Student: A tryptophan sits on a helix of our target, the Immunity protein 63 domain-containing protein. How does the minibinder meet it?

Target sequence: MSKIVEAVNVMISNQDKIDSTYQGIYEPEVFFRYDKKHNWSILRNDAGDFYLHYYPAKYKVEDLASWPEEAWHEFRGMVSYNSKDLGTKEAKDSLRELYTVVKEKVFGMDDVLADIIKSDATW

Starting binder: SREAVRERAQKFVDQLIKFAEAYKEEPNLVRNMLENRFEIMKWILRKAKEGGQKQVVEIMLVQFERLKKLAESFGFTELTRDVEKVLEANS

Predicted starting complex, target first:
Amino acid sequence: MSKIVEAVNVMISNQDKIDSTYQGIYEPEVFFRYDKKHNWSILRNDAGDFYLHYYPAKYKVEDLASWPEEAWHEFRGMVSYNSKDLGTKEAKDSLRELYTVVKEKVFGMDDVLADIIKSDATW
Amino acid sequence: SREAVRERAQKFVDQLIKFAEAYKEEPNLVRNMLENRFEIMKWILRKAKEGGQKQVVEIMLVQFERLKKLAESFGFTELTRDVEKVLEANS
């Protein structure tokens, strides 16, 4: 398992550390910050493959989401991954799950589902 | 406005060209970013077509041509061909 897939799975397992989420100005792309340190964007293409970008901590994820092309040439330390190049079903499935998690947080459904579960908790 | 839409679309690709030049020694990073932004541009084109926004379609096709030239300059043959397909389908 590649290090990036392992990192993605950690983020999925620690969703409470996904603390800033923004819908990009273009629907296929969502932006998020993990653990107040790591800025990411994730995009799903028409074929169902994923592009995951890492951005240096000095940027605000809100700014990246609103008009990122204005600072693109300044993204020193940017890293990019895509599910097709990673080449495994596992990698694609992990990126799909991360995309779903972030997308749901953008639209607030995680809060709604959590409230429903909490009200019925017997644990 | 129409002029604001054209300026925004041109700036989108202008910044992509600047990115590609800044990171020209990292061709996989450049390719991934160009592919990512190609997906966004296709989404914009699709929404413009669905909304009957003929002027936006025309503006975006000019920018797809610029993306094609950029991809060609890096030798990204598969991306170049994919962009050509979009241009041909909307000619």

Tutor: That is target W72, which binder F12, Q15, L16 and F19 approach from helix 1, and R37 from helix 2. Helix 2 also runs across the target's strands to the loop bearing Y26. All structures and binding outcomes here are inferred by computation, not observed. Each variant is compared with the running best, initially the starting binder.

Student: What does N32->D do in helix 2?

Tutor: It scores far below the start. Binder N32 hydrogen-bonds to target S80 and N82. Aspartate has a similar shape but adds charge and cannot donate a side-chain hydrogen bond, which may explain why no reliable binding pose emerges.

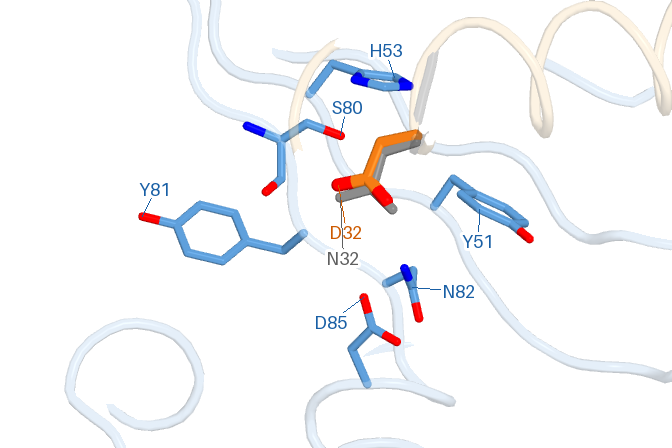
N32->D overlaid on the earlier pose near target S80 and N82, with the old side chain gray, the new one orange and target residues blue. These views use one predicted model apiece and draw its polar contacts as dashes; the text goes by what most predictions agree on, which may be fewer bonds.

Student: And F12->D + E78->W, in helices 1 and 4?

Tutor: The pair is predicted to be very damaging. Binder F12 rests against target Y26 and W72, while E78 forms a salt bridge with target K84. The variant cannot be placed with confidence, and losing either the ring or the charge pair could be responsible.

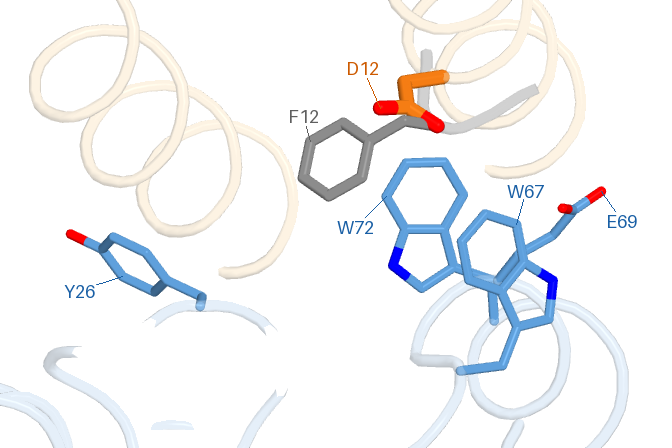
F12->D beside target Y26, E69 and W72.

Student: What about F19->L in helix 1?

Tutor: It scores far below the start. The binder's ring touches target W72, H73 and M78. Leucine is hydrophobic too, but perhaps too small to span that patch; its own placement is uncertain.

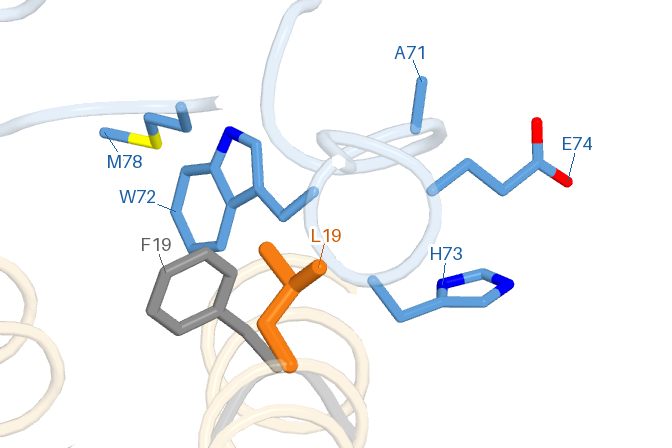
F19->L overlaid on the earlier pose, with target W72, H73 and M78.

Student: How does L16->V fare, one turn earlier?

Tutor: It is predicted to be highly damaging, leaving no dependable pose. Binder L16 leans on target W72. Valine is shorter and less comfortable in a helix, so both reach and helix stability may suffer.

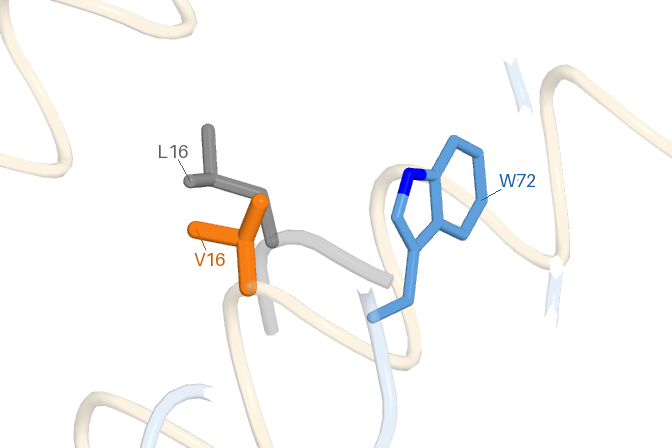
L16->V next to target W72.

Student: What happens with L29->D + Q55->E, in helices 2 and 3?

Tutor: This variant scores far below the start, and its docking is unresolved. Binder L29 lies against target M78 and S80, whereas Q55 makes no consistent contact. A charge beside methionine is a plausible cost, though the mutations are not tested separately.

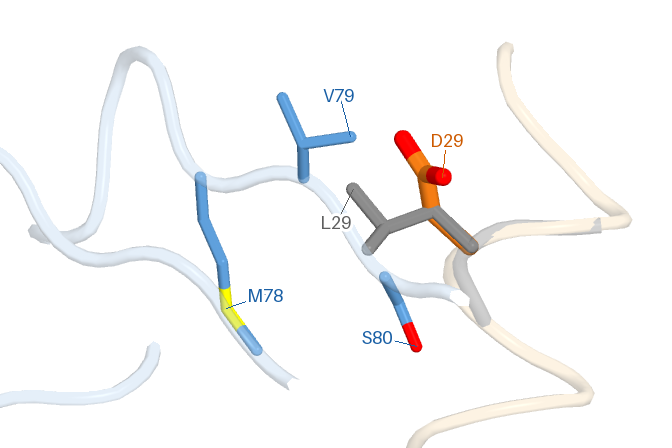
L29->D overlaid on the earlier pose, near target M78 and S80.

Student: And R37->Y in helix 2?

Tutor: That is predicted to be severely damaging. Binder R37 pairs with target E29 while lying against W72. Tyrosine offers a packing surface but no positive charge, which may be why the model finds no convincing arrangement.

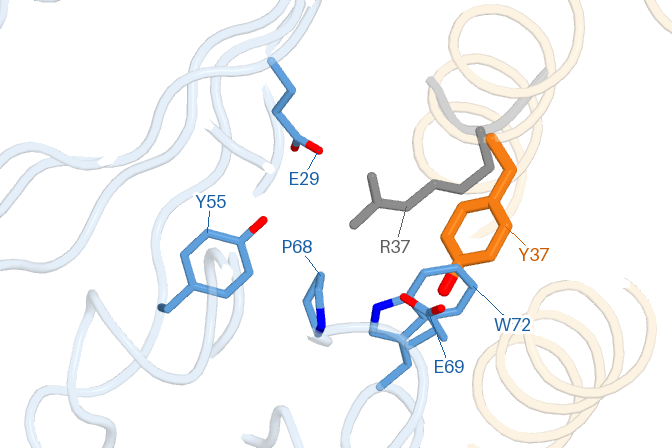
R37->Y overlaid on the earlier pose, among target E29, E69 and W72.

Student: What does E35->D do on that helix?

Tutor: It scores far below the start, with no trustworthy pose. Binder E35 both touches and hydrogen-bonds to target Y51. Aspartate keeps the charge but is one carbon shorter, suggesting that reach matters.

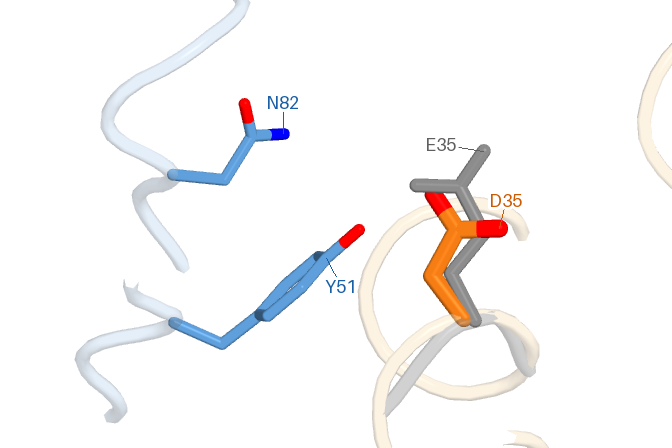
E35->D overlaid on the earlier pose, near target Y51 and N82.

Student: Back in helix 1, how about L16->F?

Tutor: It is predicted to be very damaging, and its contacts cannot be assigned. A rigid ring may crowd target W72 where leucine fits. Taken with valine, this suggests that the position needs a particular shape as well as hydrophobicity.

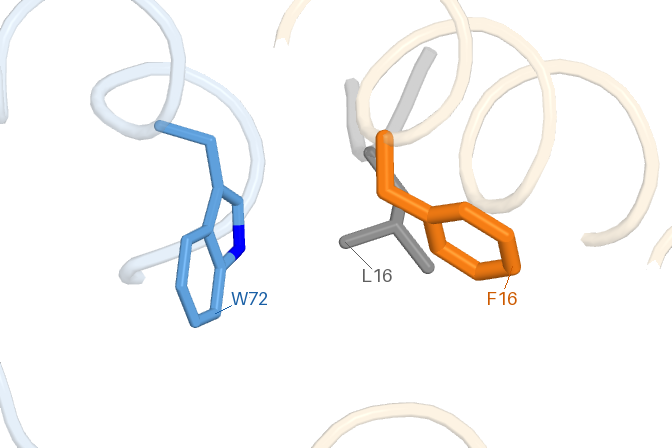
L16->F beside target W72.

Student: And R31->N + R37->W, both in helix 2?

Tutor: Together they score far below the start, without a settled pose. The binder's arginines form salt bridges with target D85 and E29, respectively. Neutral replacements can make neither, though the cost cannot be divided between them.

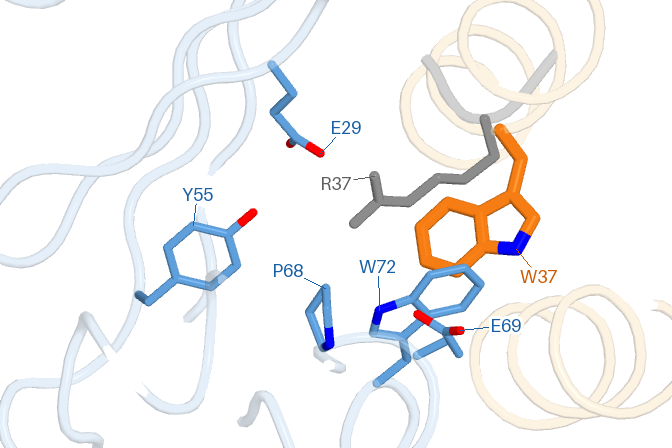
R37->W overlaid on the earlier pose, with target E29, E69 and W72.

Student: What about Q15->A in helix 1?

Tutor: It scores far above the start and becomes the running best. Binder Q15 contacts target E69, E70 and W72 and hydrogen-bonds to H73; alanine keeps only E69 and E70. Elsewhere, binder R37 gains a salt bridge to target E69, while binder L29 loses contact with M78, and N32 and N36 lose hydrogen bonds to S80 and H53. A small, helix-favoring residue may seat helix 1 more comfortably, outweighing those losses.

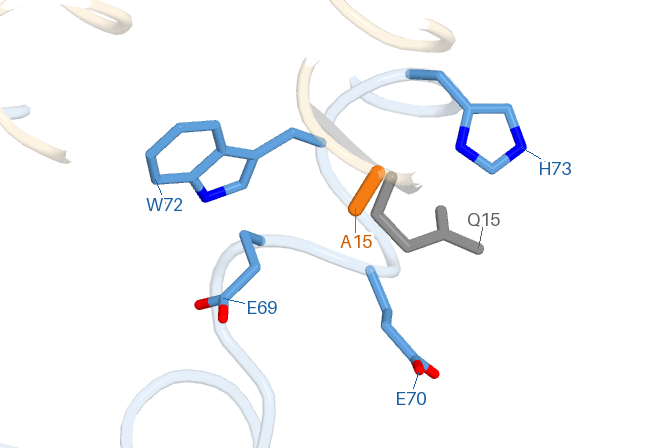
Q15->A facing target E69, E70, W72 and H73.

Student: With A15 in place, what does I40->S do?

Tutor: It is predicted to be strongly damaging. Binder I40, in helix 2, nestles against target Y26 and L43. Small, polar serine probably leaves that hydrophobic patch uncovered, although no reliable pose shows this.

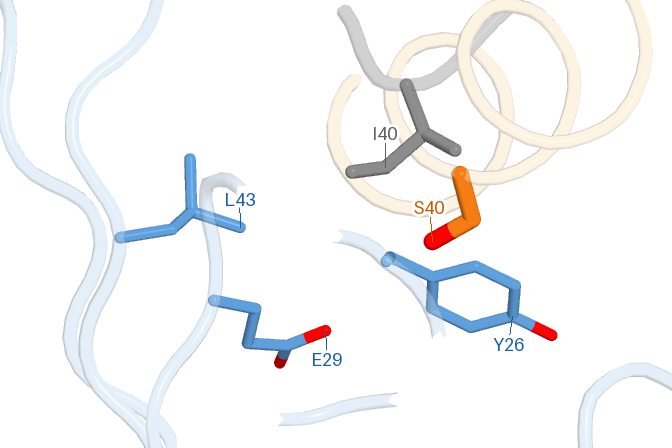
I40->S near target Y26, E29 and L43.

Student: And R37->V?

Tutor: It scores far below the running best, with its placement in doubt. Binder R37 now bridges to both target E29 and E69 and touches W72. Valine lacks the charge, as do tyrosine and tryptophan, so this acidic spot appears to want a long, positive side chain.

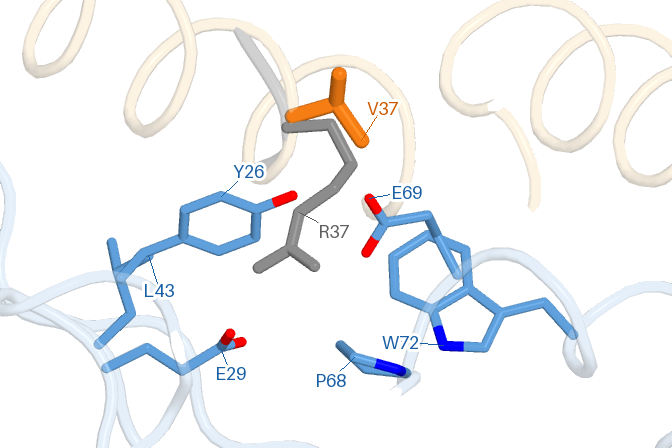
R37->V overlaid on the earlier pose, near target E29, E69 and W72.

Student: How does A15->G + M33->F fare?

Tutor: The pair is predicted to be advantageous, and both mutations carry forward. Glycine only grazes target E69 and E70, where alanine packs. In helix 2, binder M33 touches target H53, W72 and M78, and phenylalanine retains the latter two. Binder F19 and L29 pick up target H73 and M78, and Y23 gains a hydrogen bond to R76, though R37 loses W72. Extra room at 15, aromatic packing at 33, or both could account for the gain.

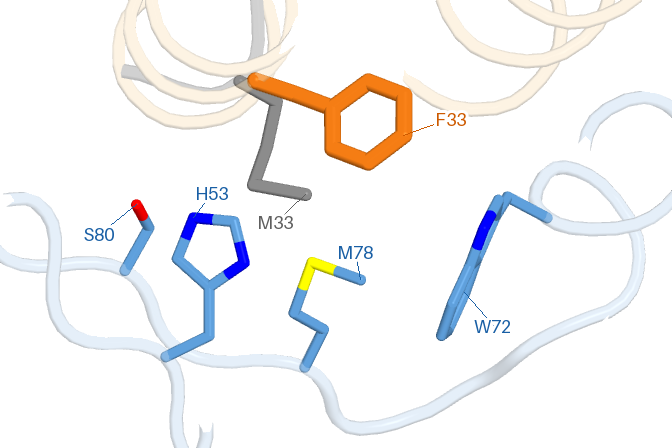
M33->F among target H53, W72 and M78.

Student: What about W43->V + M60->Y, in helices 2 and 3?

Tutor: They are predicted to be tolerated, scoring about level, so the running best stays. Binder W43 covers target Y26, E27 and P28, while valine reaches only P28. Neither residue at binder position 60 makes a lasting target contact. A new salt bridge from binder K47 to target E27 and a hydrogen bond from N32 to S80 may compensate.

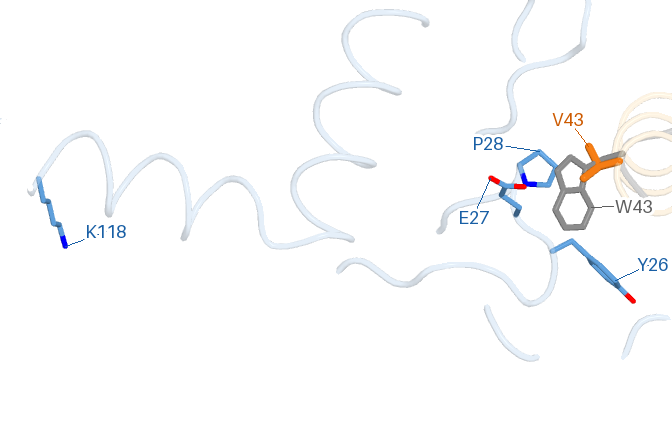
W43->V beside target Y26, E27 and P28.

Student: And G15->H?

Tutor: It scores far below the running best. Histidine presses against target E69 and E70, which glycine hardly meets, but binder F19 loses target H73 and R37 loses its bridge to E69. Bulk here may hold neighboring residues away from their partners.

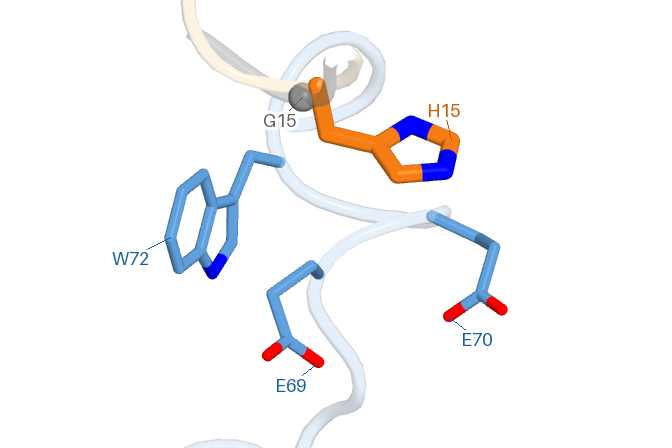
G15->H facing target E69, E70 and W72.

Student: What does N36->S do in helix 2?

Tutor: It scores above the running best and takes its place. Binder N36 rests on target Y51 and H53; serine keeps Y51 and hydrogen-bonds to H53. Binder R8 gains a hydrogen bond to target Y26 and a salt bridge to E69, which R37 gives up, and F12 gains contact with W72. The shorter polar side chain may let both helices settle better.

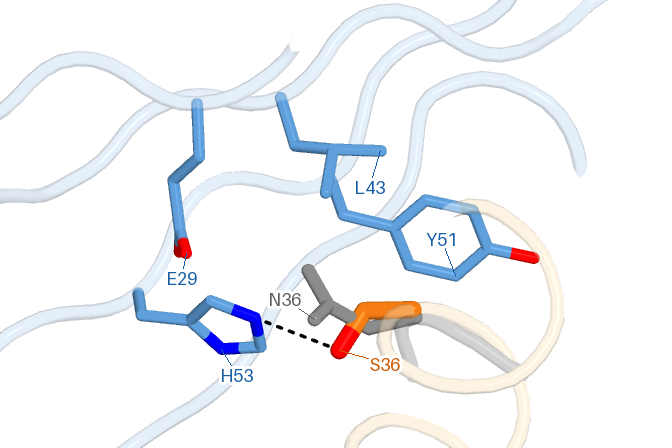
N36->S near target L43, Y51 and H53.

Student: How about G15->Y + S36->Y?

Tutor: That combination is predicted to be very damaging. Binder Y15 packs against target E69 and E70. Binder Y36 trades the H53 hydrogen bond for bonds to target E29 and S41, and touches L43, Y51 and H53. Although R37 regains E69, the contacts just gained by R8 and F12 disappear. Either ring could be wedging the interface apart, despite adding local contacts.

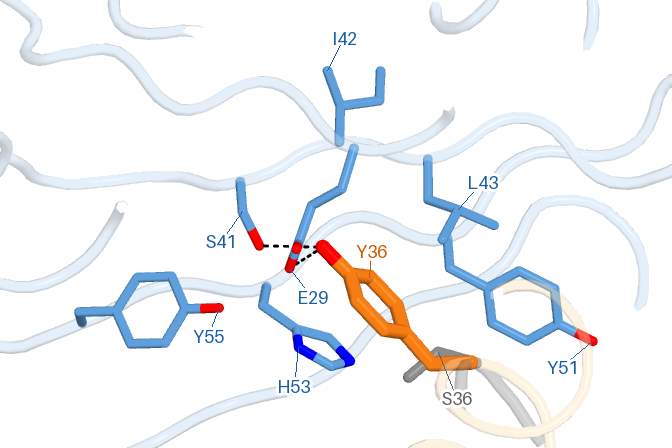
S36->Y among target E29, S41, L43, Y51 and H53.

Student: And F12->Y?

Tutor: It is predicted to be tolerated, with no clear change, so F12 stays. Tyrosine keeps target W72 but touches E69 instead of Y26, and binder Y23 loses contact with target H73. Either aromatic ring seems to serve.

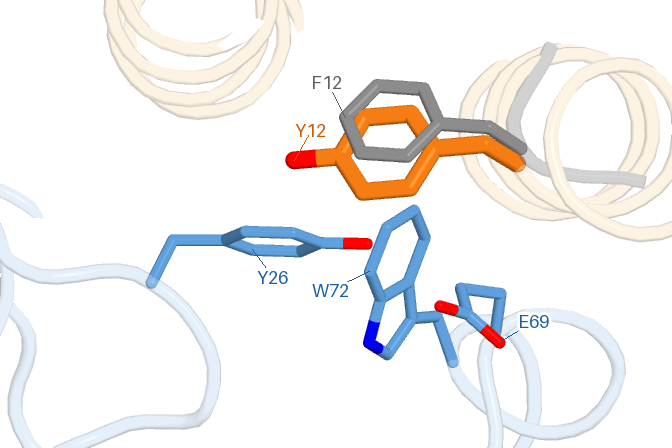
F12->Y beside target Y26, E69 and W72.

Student: Which design is best overall?

Tutor: The one carrying Q15->G + M33->F + N36->S, which scores far above the start and has a confidently predicted interface.

Its sequence: SREAVRERAQKFVDGLIKFAEAYKEEPNLVRNFLESRFEIMKWILRKAKEGGQKQVVEIMLVQFERLKKLAESFGFTELTRDVEKVLEANS

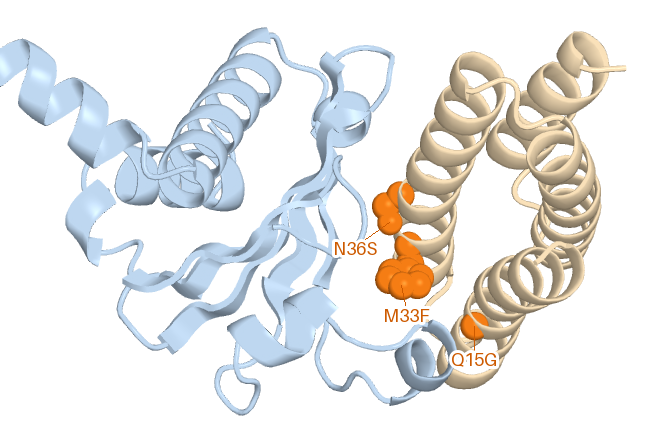
The final complex, with the target pale blue, the binder pale orange and side chains that differ from the start as orange spheres.

Student: So what does this target want from a binder?

Tutor: The predictions favor a fitted hydrophobic surface around target W72, H73 and M78: an aromatic ring at binder position 12, leucine at 16 and phenylalanine at 19. L29 and F33 join that patch, though they are varied only alongside other mutations. Position 15 does best when small, with alanine supported on its own and glycine only together with F33.

Along binder helix 2, they favor hydrophobic I40 against target Y26 and L43, arginine at 37 for E29, an amide at 32 for S80 and N82, glutamate at 35 for Y51, and small, polar serine at 36 for H53. Binder position 43 appears more forgiving.

They argue against bulk at 15, removing the charge at 37, and a small polar residue at 40. Even conservative swaps at 16, 19, 32 and 35 are predicted to be very damaging, so similar chemistry is no guarantee of a similar fit.